Biochemist: The target is lysozyme from Callosobruchus maculatus: MAAPDKTAFRALAVYVMIAMVMSQEADQKCLGCICEAVSGCDTSSKCEGDKCGPYRISPAYWADAGKPTVNGESPDGATAYTNCVSDKSCAGSAVKAYMAKYKKDCNGDGVIDCDDFILIHLFGGDACTEHKLPGAVESRYEKCMKG

The starting antibody Fv, with its heavy chain (HC) and light chain (LC) each numbered sequentially, is: VH: EVQLQESGPSLVKPSQTLSLTCSVTGDIERIFGYSWIRKFPGNKLEYMGYISYKDSIYYHPSLKSRISITRDTSKNQHYLQLSSVTTEDTATYYCANNGFKYWGEGTLVTVSA VL: DIVLTQSPATLSVTPGDSVSLSCRASQSVDKYLHWYQQKSHESPRLLIKYATTLESGIPSRFSGSGSGTDFTLSINSVETEDFGMYFCQQLKGRLRTFGGGTKLEIK

Predicted complex (target, then binder):
Amino acid sequence: MAAPDKTAFRALAVYVMIAMVMSQEADQKCLGCICEAVSGCDTSSKCEGDKCGPYRISPAYWADAGKPTVNGESPDGATAYTNCVSDKSCAGSAVKAYMAKYKKDCNGDGVIDCDDFILIHLFGGDACTEHKLPGAVESRYEKCMKG
Amino acid sequence: EVQLQESGPSLVKPSQTLSLTCSVTGDIERIFGYSWIRKFPGNKLEYMGYISYKDSIYYHPSLKSRISITRDTSKNQHYLQLSSVTTEDTATYYCANNGFKYWGEGTLVTVSA
Amino acid sequence: DIVLTQSPATLSVTPGDSVSLSCRASQSVDKYLHWYQQKSHESPRLLIKYATTLESGIPSRFSGSGSGTDFTLSINSVETEDFGMYFCQQLKGRLRTFGGGTKLEIK
């Protein structure tokens, strides 16, 4: 049996590092299931109170996420917030930036994954350790993540 | 406005099973699950394990063969069992929520012949 | 296993002094470190979560700093109610290891 190729060993080590980093990010399935859980991914620009768009993002959340914009629009423009949170791709970028800033093990299960990201989404980075998902949101989220 | 309280025997003989209950009152909507922690004489804290609100369980590797953490959601109670105890298991036992904001008052358990 | 080493073991101060307590991790725990105060016959009280975030209801004279392996709890102008034990706890992963503690006592 030949010794393991040095190149193959390094590739495996890099893969493990990449997988650990990706497990600490909100991937596209996670974004889709957060969207599904909070609005059914409704593409209208509906608002529930101050939270708008398919991800139900508030202006404060959007600002905290770094004020991402569509099509190079100025973040200080009067329509920057509403255009971004109404656009699924831009709103998804806001969610990803928000999660990168606040990621933590909210539910205390020892890993940082989408179960934590949806809590951070709903309750913010500080309070995510103190709230469970509401039952209807939890049901839609769990179904989406399994399916 | 969440309160946790440990209860159980204060004296256990070697080789027996230590059984403790954590009772929870207040707004349980804020609770993801519960951890058990113990403090040895000499102020050393040891994390023992948790049960999450979805029944995911973790045990400290050094305790894994002897520990059981369970819950009864209808009673808002969580349980610790530690089998085959020795005098080295003498400690104050705490339950806490998995955010560690809320702690019980602690209960001293002495393991003595 | 991640080992947390707290220093000093005992710190004797006069009320009004400002102090710093150290917690060193044997490997990086990123920002996932909590600080606790425990007075005699009381349960641990969460002071600082995630290295730097002050828990609600904790006086602003407490602050936390650091990341990775080196963490500091600072108390500006120690008050008489601050004497007691202080513990750090790492929360990277599922095993939540505690430090050995620092006793803050009146000089």
């Amino acid at each position: 049996m030949a010794a393991p190729d040095k190149t193959a060993f390094r590739a495996l080590a890099v893969y493990v590092m990449i997988a650990m980093v990706m497990s600490q990010e909100a991937d596209q399935k996670c974004l889709g299931c957060i969207c599904e859980a909070v609005s059914g991914c409704d593409t209208s620009s509906k608002c529930e109170g101050d939270k708008c768009g398919p991800y139900r993002i508030s202006p404060a959340y959007w600002a905290d996420a770094g004020k991402p914009t569509v099509n190079g629009e100025s973040p200080d423009g009067a329509t920057a917030y509403t255009n971004c949170v109404s656009d699924k791709s831009c709103a998804g970028s806001a969610v990803k930036a928000y999660m990168a800033k606040y990621k933590k093990d909210c539910n205390g299960d020892g890993v940082i994954d989408c179960d934590d990201f949806i809590l951070i989404h709903l309750f913010g980075g500080d309070a995510c350790t103190e709230h469970k998902l509401p039952g209807a949101v939890e049901s839609r989220y769990e179904k989406c993540m399994k399916g | 406005e969440v309160q946790l309280q440990e209860s159980g025997p204060s004296l256990v003989k070697p080789s027996q099973t230590l059984s403790l209950t954590c009772s929870v009152t207040g707004d349980i909507e804020r609770i993801f699950g519960y951890s058990w922690i113990r403090k040895f004489p000499g102020n050393k804290l040891e994390y023992m394990g948790y049960i999450s609100y979805k029944d995911s369980i973790y045990y400290h590797p050094s305790l894994k063969s002897r520990i059981s953490i369970t819950r009864d959601t209808s009673k808002n109670q969580h349980y610790l069992q530690l089998s085959s105890v020795t005098t080295e298991d003498t400690a104050t036992y705490y339950c806490a929520n998995n955010g560690f904001k809320y702690w019980g008052e602690g209960t001293l358990v002495t393991v003595s012949a | 296993d991640i080992v947390l080493t707290q220093s000093p073991a005992t710190l004797s101060v006069t009320p009004g002094d400002s102090v710093s307590l150290s917690c060193r991790a044997s490997q990086s725990v990123d920002k996932y470190l909590h600080w606790y105060q425990q007075k005699s016959h009381e349960s641990p009280r969460l002071l600082i979560k995630y290295a730097t975030t002050l828990e609600s209801g904790i006086p602003s004279r407490f602050s936390g700093s650091g990341s990775g392996t080196d963490f500091t709890l600072s108390i500006n102008s120690v008050e008489t109610e601050d004497f007691g034990m202080y513990f750090c706890q790492q929360l990277k992963g599922r095993l939540r290891t505690f430090g050995g503690g620092t006793k803050l006592e009146i000089k």

Structural biologist: All the structures and outcomes here are computed rather than measured, so real binding may differ.

Biochemist: Is LC p.Lys49Tyr harmful or helpful to the complex?

Structural biologist: Harmful, by prediction. This framework lysine grazes target Asp126 and Glu130, and with tyrosine the complex cannot be modelled reliably. A positive charge near those acids may matter.

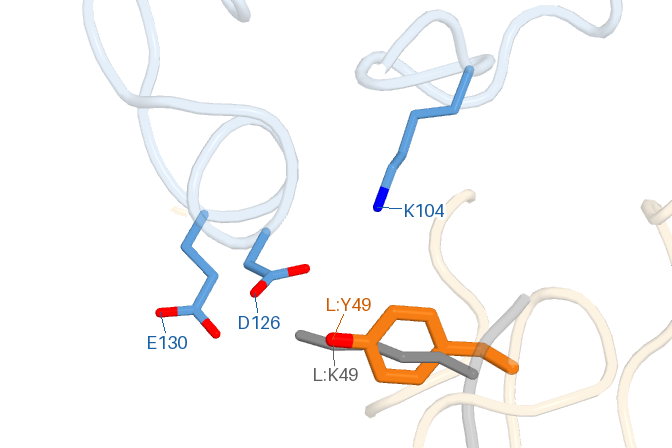
LC p.Lys49Tyr, old side chain gray and new orange, with target Lys104, Asp126 and Glu130 in blue. Only one of the repeated predictions is pictured each time, with dashes for its possible hydrogen bonds; only those that persist from model to model count as bonds in the text.

Biochemist: Does HC p.Ile28Arg with HC p.Tyr53Val sacrifice binding strength?

Structural biologist: Yes, predicted strength falls. Ile28 in CDR-H1 brushes target Lys132, and Tyr53 in CDR-H2 rests against it. The variant has no dependable placement, perhaps from adding a like charge or removing the ring.

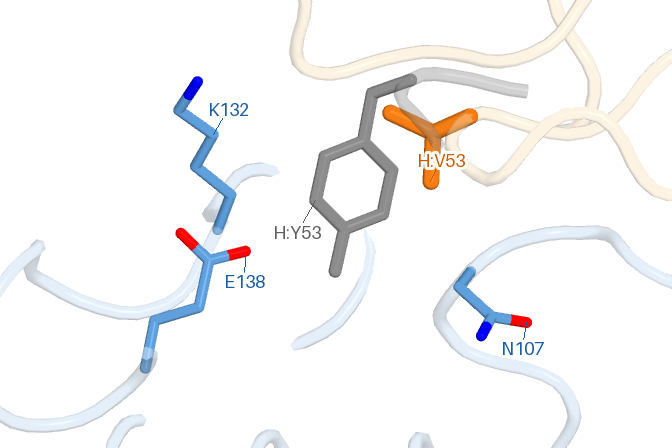
HC p.Tyr53Val with target Asn107, Lys132 and Glu138.

Biochemist: Is binding stronger or weaker with HC p.Tyr50Phe?

Structural biologist: Stronger in the model, making this the running best. The CDR-H2 ring still lies against target Asp109 but loses its hydrogen bond to that residue's backbone. Possibly the bond does not repay the cost of stripping water from the hydroxyl.

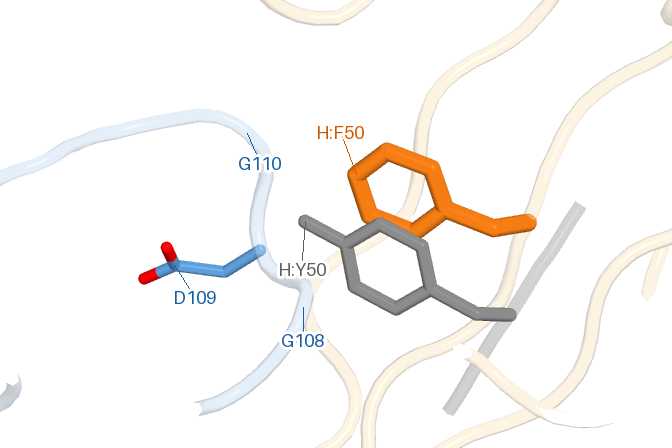
HC p.Tyr50Phe with target Gly108, Asp109 and Gly110.

Biochemist: Should HC p.Glu29Asp with LC p.Arg94Asn go into affinity maturation?

Structural biologist: No; the pair is predicted to undermine binding severely. Glu29 in CDR-H1 hardly reaches target Lys132, while Arg94 in CDR-L3 hydrogen-bonds to the target's Asp109 backbone and contacts Gly110. No trustworthy complex emerges, and the two shortenings cannot be judged separately.

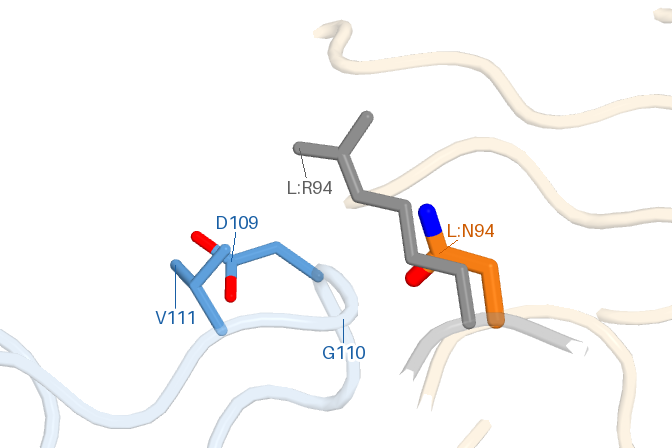
LC p.Arg94Asn with target Asp109, Gly110 and Val111.

Biochemist: Does HC p.Phe50Ile with HC p.Tyr53Met help or harm the complex?

Structural biologist: The predicted harm is large. These CDR-H2 rings lie against target Asp109 and Lys132, respectively, and without them the docking is uncertain. Hydrophobicity alone may not replace their flat surfaces.

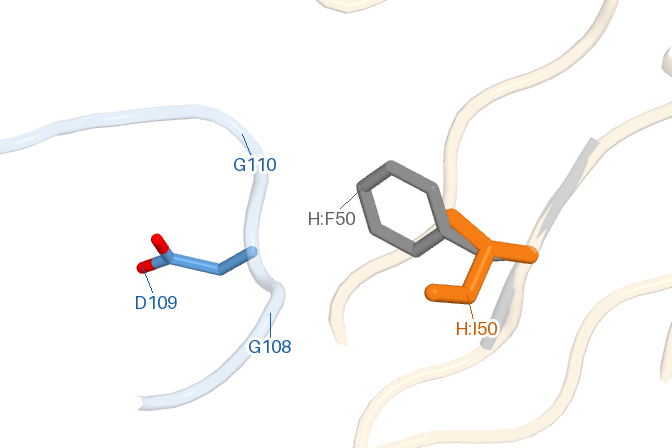
HC p.Phe50Ile, laid onto the earlier design's pose, with target Gly108, Asp109 and Gly110.

Biochemist: Does LC p.Tyr32Trp cost binding strength?

Structural biologist: Yes, a loss is expected. Tyrosine in CDR-L1 contacts target Lys104 and Ile112 and hydrogen-bonds to the Lys103 backbone. Tryptophan touches all three but lacks that bond, suggesting the hydroxyl is worth more than extra surface.

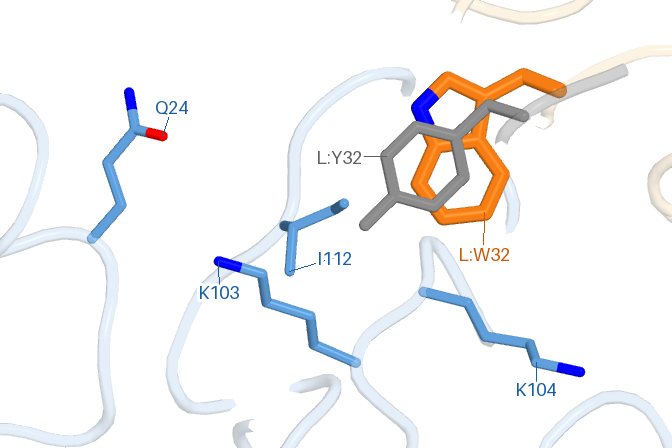
LC p.Tyr32Trp with target Lys103, Lys104 and Ile112.

Biochemist: Stronger or weaker for HC p.Phe50Leu with HC p.Tyr53Asn?

Structural biologist: Far weaker, as modelled. Leucine still meets target Asp109, now joined by HC Ser52, but asparagine gives up target Lys132. LC Arg96 also loses its hydrogen bond to the target's Gly108 backbone. Either missing ring could be responsible.

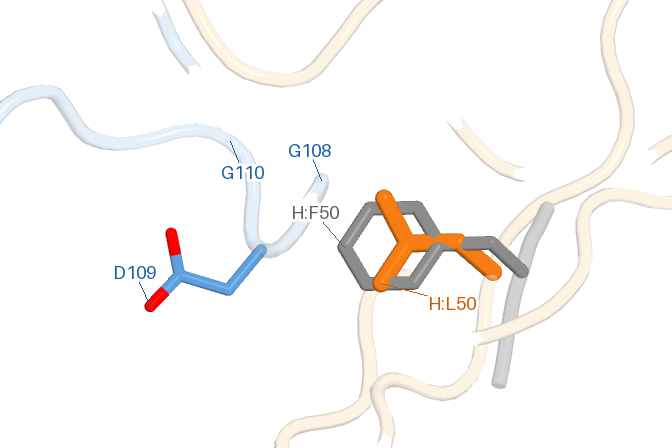
HC p.Phe50Leu with target Gly108, Asp109 and Gly110.

Biochemist: Do HC p.Phe32Leu and HC p.Lys101Arg belong in the maturation round?

Structural biologist: Yes; together they boost predicted binding and join the running best. In CDR-H1, leucine keeps target Asn107, His131 and Lys132, trading Leu119 and Thr129 for Glu130. In CDR-H3, arginine forms a salt bridge with target Glu130, where lysine has no stable partner. HC Tyr53 and Lys54 also engage target Glu138, though HC Ile31 loses a backbone hydrogen bond. Neither change can take sole credit.

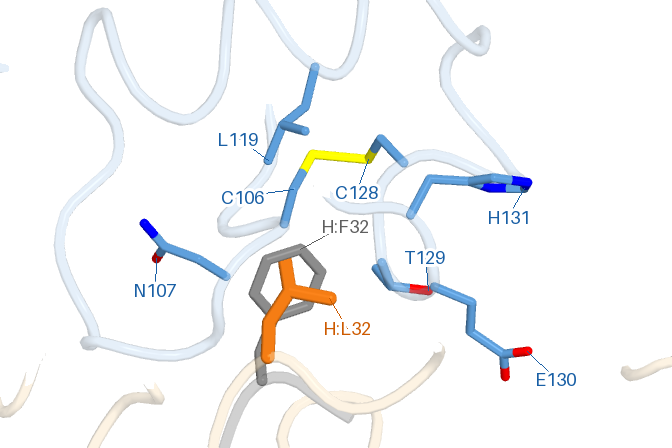
HC p.Phe32Leu with target Asn107, Leu119, Thr129, Glu130 and His131.

Biochemist: Is HC p.Lys54Arg with LC p.Thr53Asn harmful or helpful?

Structural biologist: Harmful in the prediction. The CDR-H2 arginine keeps lysine's salt bridges to target Glu138 and Glu142 and adds Asp115, while the previously unengaged CDR-L2 position skims target Asp126. However, HC Tyr53 and Asn98 lose hydrogen bonds, and LC Glu55 nears the like-charged target Glu130, which may outweigh the gain.

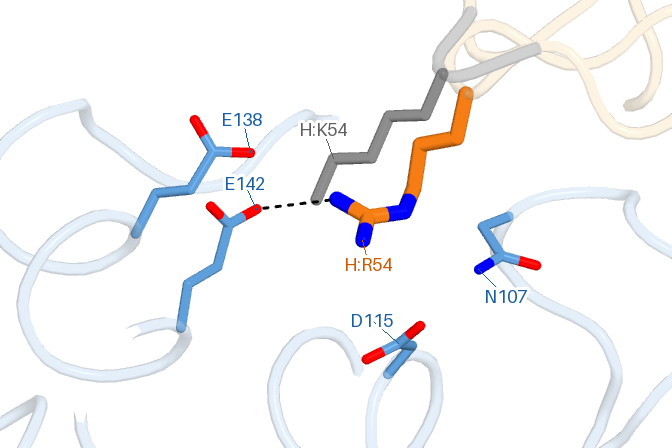
HC p.Lys54Arg with target Asp115, Glu138 and Glu142.

Biochemist: Does HC p.Arg30Thr sacrifice strength?

Structural biologist: Yes, computed strength drops. Threonine in CDR-H1 still touches target Glu130 but cannot replace arginine's salt bridge, the likely cause.

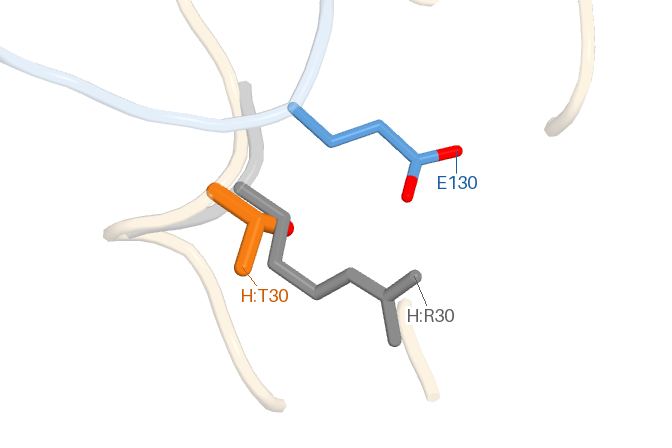
HC p.Arg30Thr with target Glu130.

Biochemist: Pick the word for binding with HC p.Ile28Val: stronger or weaker?

Structural biologist: Neither; it is predicted to be about equal, so the running best keeps isoleucine. Both side chains only graze target Lys132 from CDR-H1. Some contacts elsewhere disappear, including the hydrogen bond from HC Tyr53 to target Glu138, without evident cost.

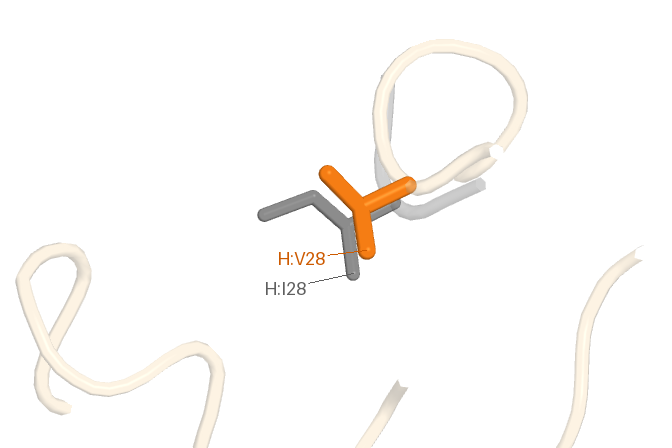
HC p.Ile28Val, with no target residue close enough to draw.

Biochemist: Should HC p.Arg101Ile with LC p.Tyr50Arg go into maturation?

Structural biologist: No; expected binding suffers greatly, and no reliable arrangement appears. Isoleucine cannot form the salt bridge to target Glu130, and in CDR-L2 a positive charge replaces the ring lying against target Lys104. Either could hurt.

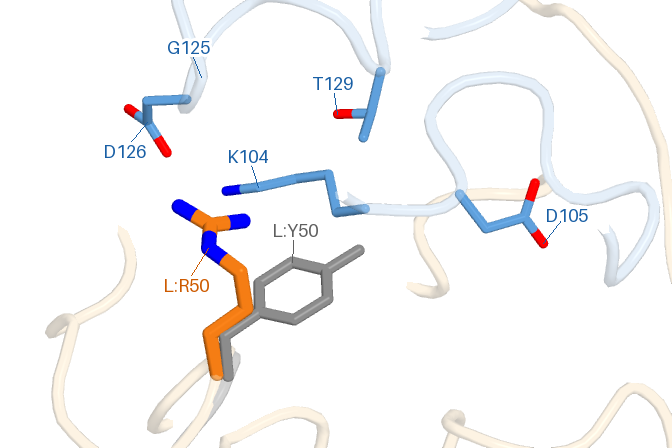
LC p.Tyr50Arg, laid onto the earlier design's pose, with target Lys104, Asp105 and Asp126.

Biochemist: Is HC p.Phe50Arg helpful or harmful?

Structural biologist: Very harmful, the model suggests. The ring's packing against target Gly108 and Asp109 gives way to a hydrogen bond with the Gly108 backbone, and no salt bridge to Asp109 forms. Despite its acid, this loop seems to prefer a flat, nonpolar neighbour here.

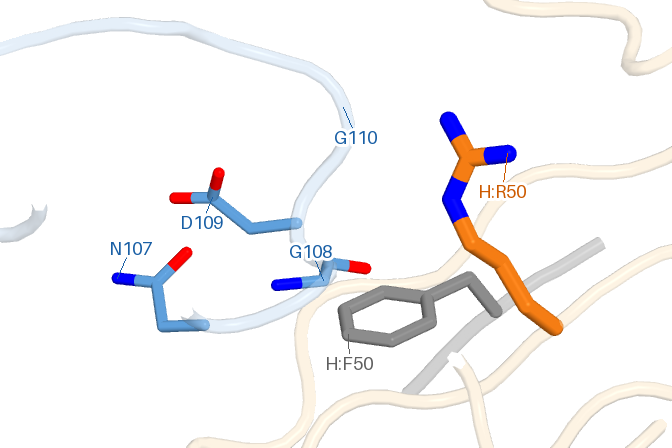
HC p.Phe50Arg with target Asn107, Gly108 and Asp109.

Biochemist: Does LC p.Tyr50Trp sacrifice binding strength?

Structural biologist: No, predicted strength improves, and the running best takes it on. Both CDR-L2 rings rest on target Lys104, but the broader indole may cover its hydrocarbon stem better. HC Leu32 also shifts from target Glu130 to Thr129.

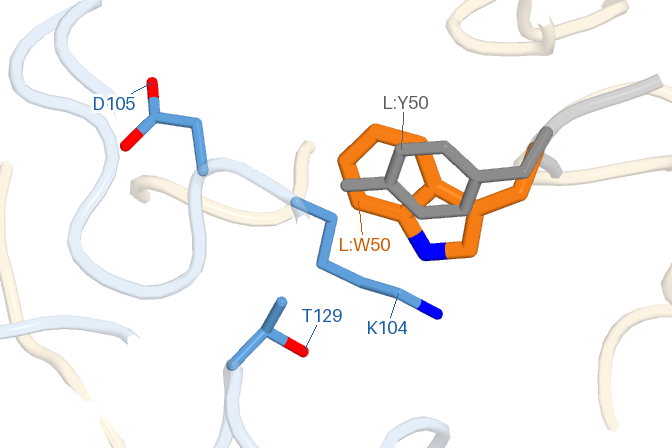
LC p.Tyr50Trp with target Lys104, Asp105 and Thr129.

Biochemist: Stronger or weaker with HC p.Asn98Leu and LC p.Trp50Asp?

Structural biologist: Much weaker, by prediction. Asn98 in CDR-H3 hydrogen-bonds to the target backbone at Cys106 and Thr129 and contacts Asn107; leucine merely touches target Gly108. Aspartate swaps ring packing for a salt bridge with target Lys104, which apparently cannot offset the combined losses.

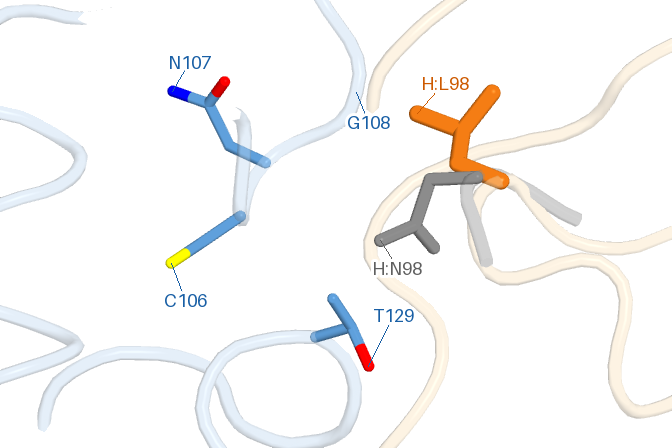
HC p.Asn98Leu with target Cys106, Asn107, Gly108 and Thr129.

Biochemist: Should maturation include HC p.Phe50Lys with LC p.Lys31Gln?

Structural biologist: No; modelled binding declines. The new lysine trades ring packing for a hydrogen bond to the target's Asn107 backbone. In CDR-L1, glutamine removes a like charge near target Lys104 but loses the bond to the target's Lys101 backbone, only brushing Lys103. HC Arg30 and Arg101 also lose their salt bridges to target Glu130, which may contribute.

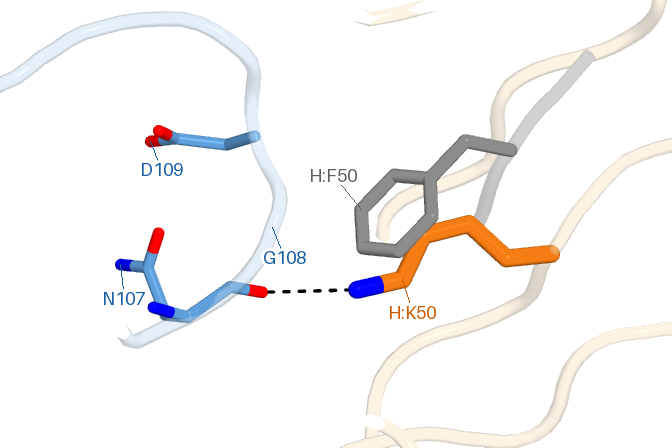
HC p.Phe50Lys with target Asn107, Gly108 and Asp109.

Biochemist: Is LC p.Tyr32Asp harmful or helpful?

Structural biologist: Harmful, as computed. Aspartate scarcely reaches target Ile112 and loses both the packing against Lys104 and the bond to the Lys103 backbone. As with tryptophan here, that missing bond may matter.

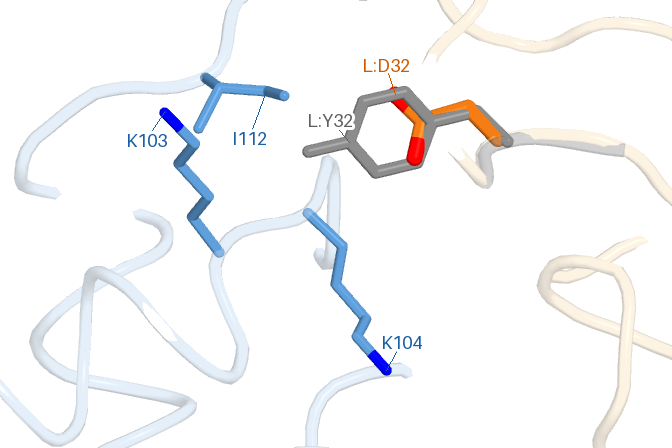
LC p.Tyr32Asp with target Lys103, Lys104 and Ile112.

Biochemist: Which design is best overall?

Structural biologist: The one carrying HC p.Phe32Leu, HC p.Tyr50Phe, HC p.Lys101Arg and LC p.Tyr50Trp. It is predicted to bind far better than the start, with a confidently modelled interface: VH: EVQLQESGPSLVKPSQTLSLTCSVTGDIERILGYSWIRKFPGNKLEYMGFISYKDSIYYHPSLKSRISITRDTSKNQHYLQLSSVTTEDTATYYCANNGFRYWGEGTLVTVSA VL: DIVLTQSPATLSVTPGDSVSLSCRASQSVDKYLHWYQQKSHESPRLLIKWATTLESGIPSRFSGSGSGTDFTLSINSVETEDFGMYFCQQLKGRLRTFGGGTKLEIK

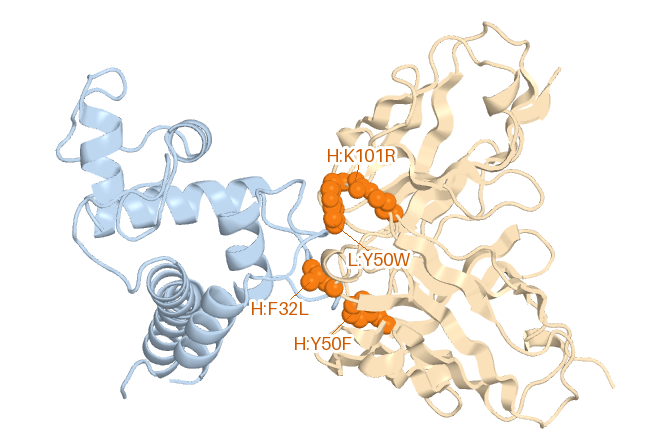
The whole final complex, target pale blue and binder pale orange, with side chains that differ from the start as orange spheres.

Biochemist: What does this target want from a binder?

Structural biologist: The predictions favor particular rings against its loop from Lys103 to Ile112: phenylalanine at HC 50 on target Gly108 and Asp109, tryptophan at LC 50 on target Lys104, and tyrosine at LC 32 bonding to the target's Lys103 backbone. Polar HC Asn98 and LC Arg96 hold that loop's backbone too, and the arginine also pairs with target Asp105.

They also favor positive partners for the target's glutamates, with HC Arg30 and Arg101 at Glu130, and HC Lys54 at Glu138 and Glu142. HC Leu32 and Tyr53 supply packing around target Lys132, though the gain from HC Leu32 and Arg101 is seen only jointly.

They disfavor replacing the contacting rings with charged or aliphatic side chains, or removing the charge from HC Arg30 or LC Lys49. Avoid adding a salt bridge at the expense of ring packing or hydrogen bonds to the target's backbone.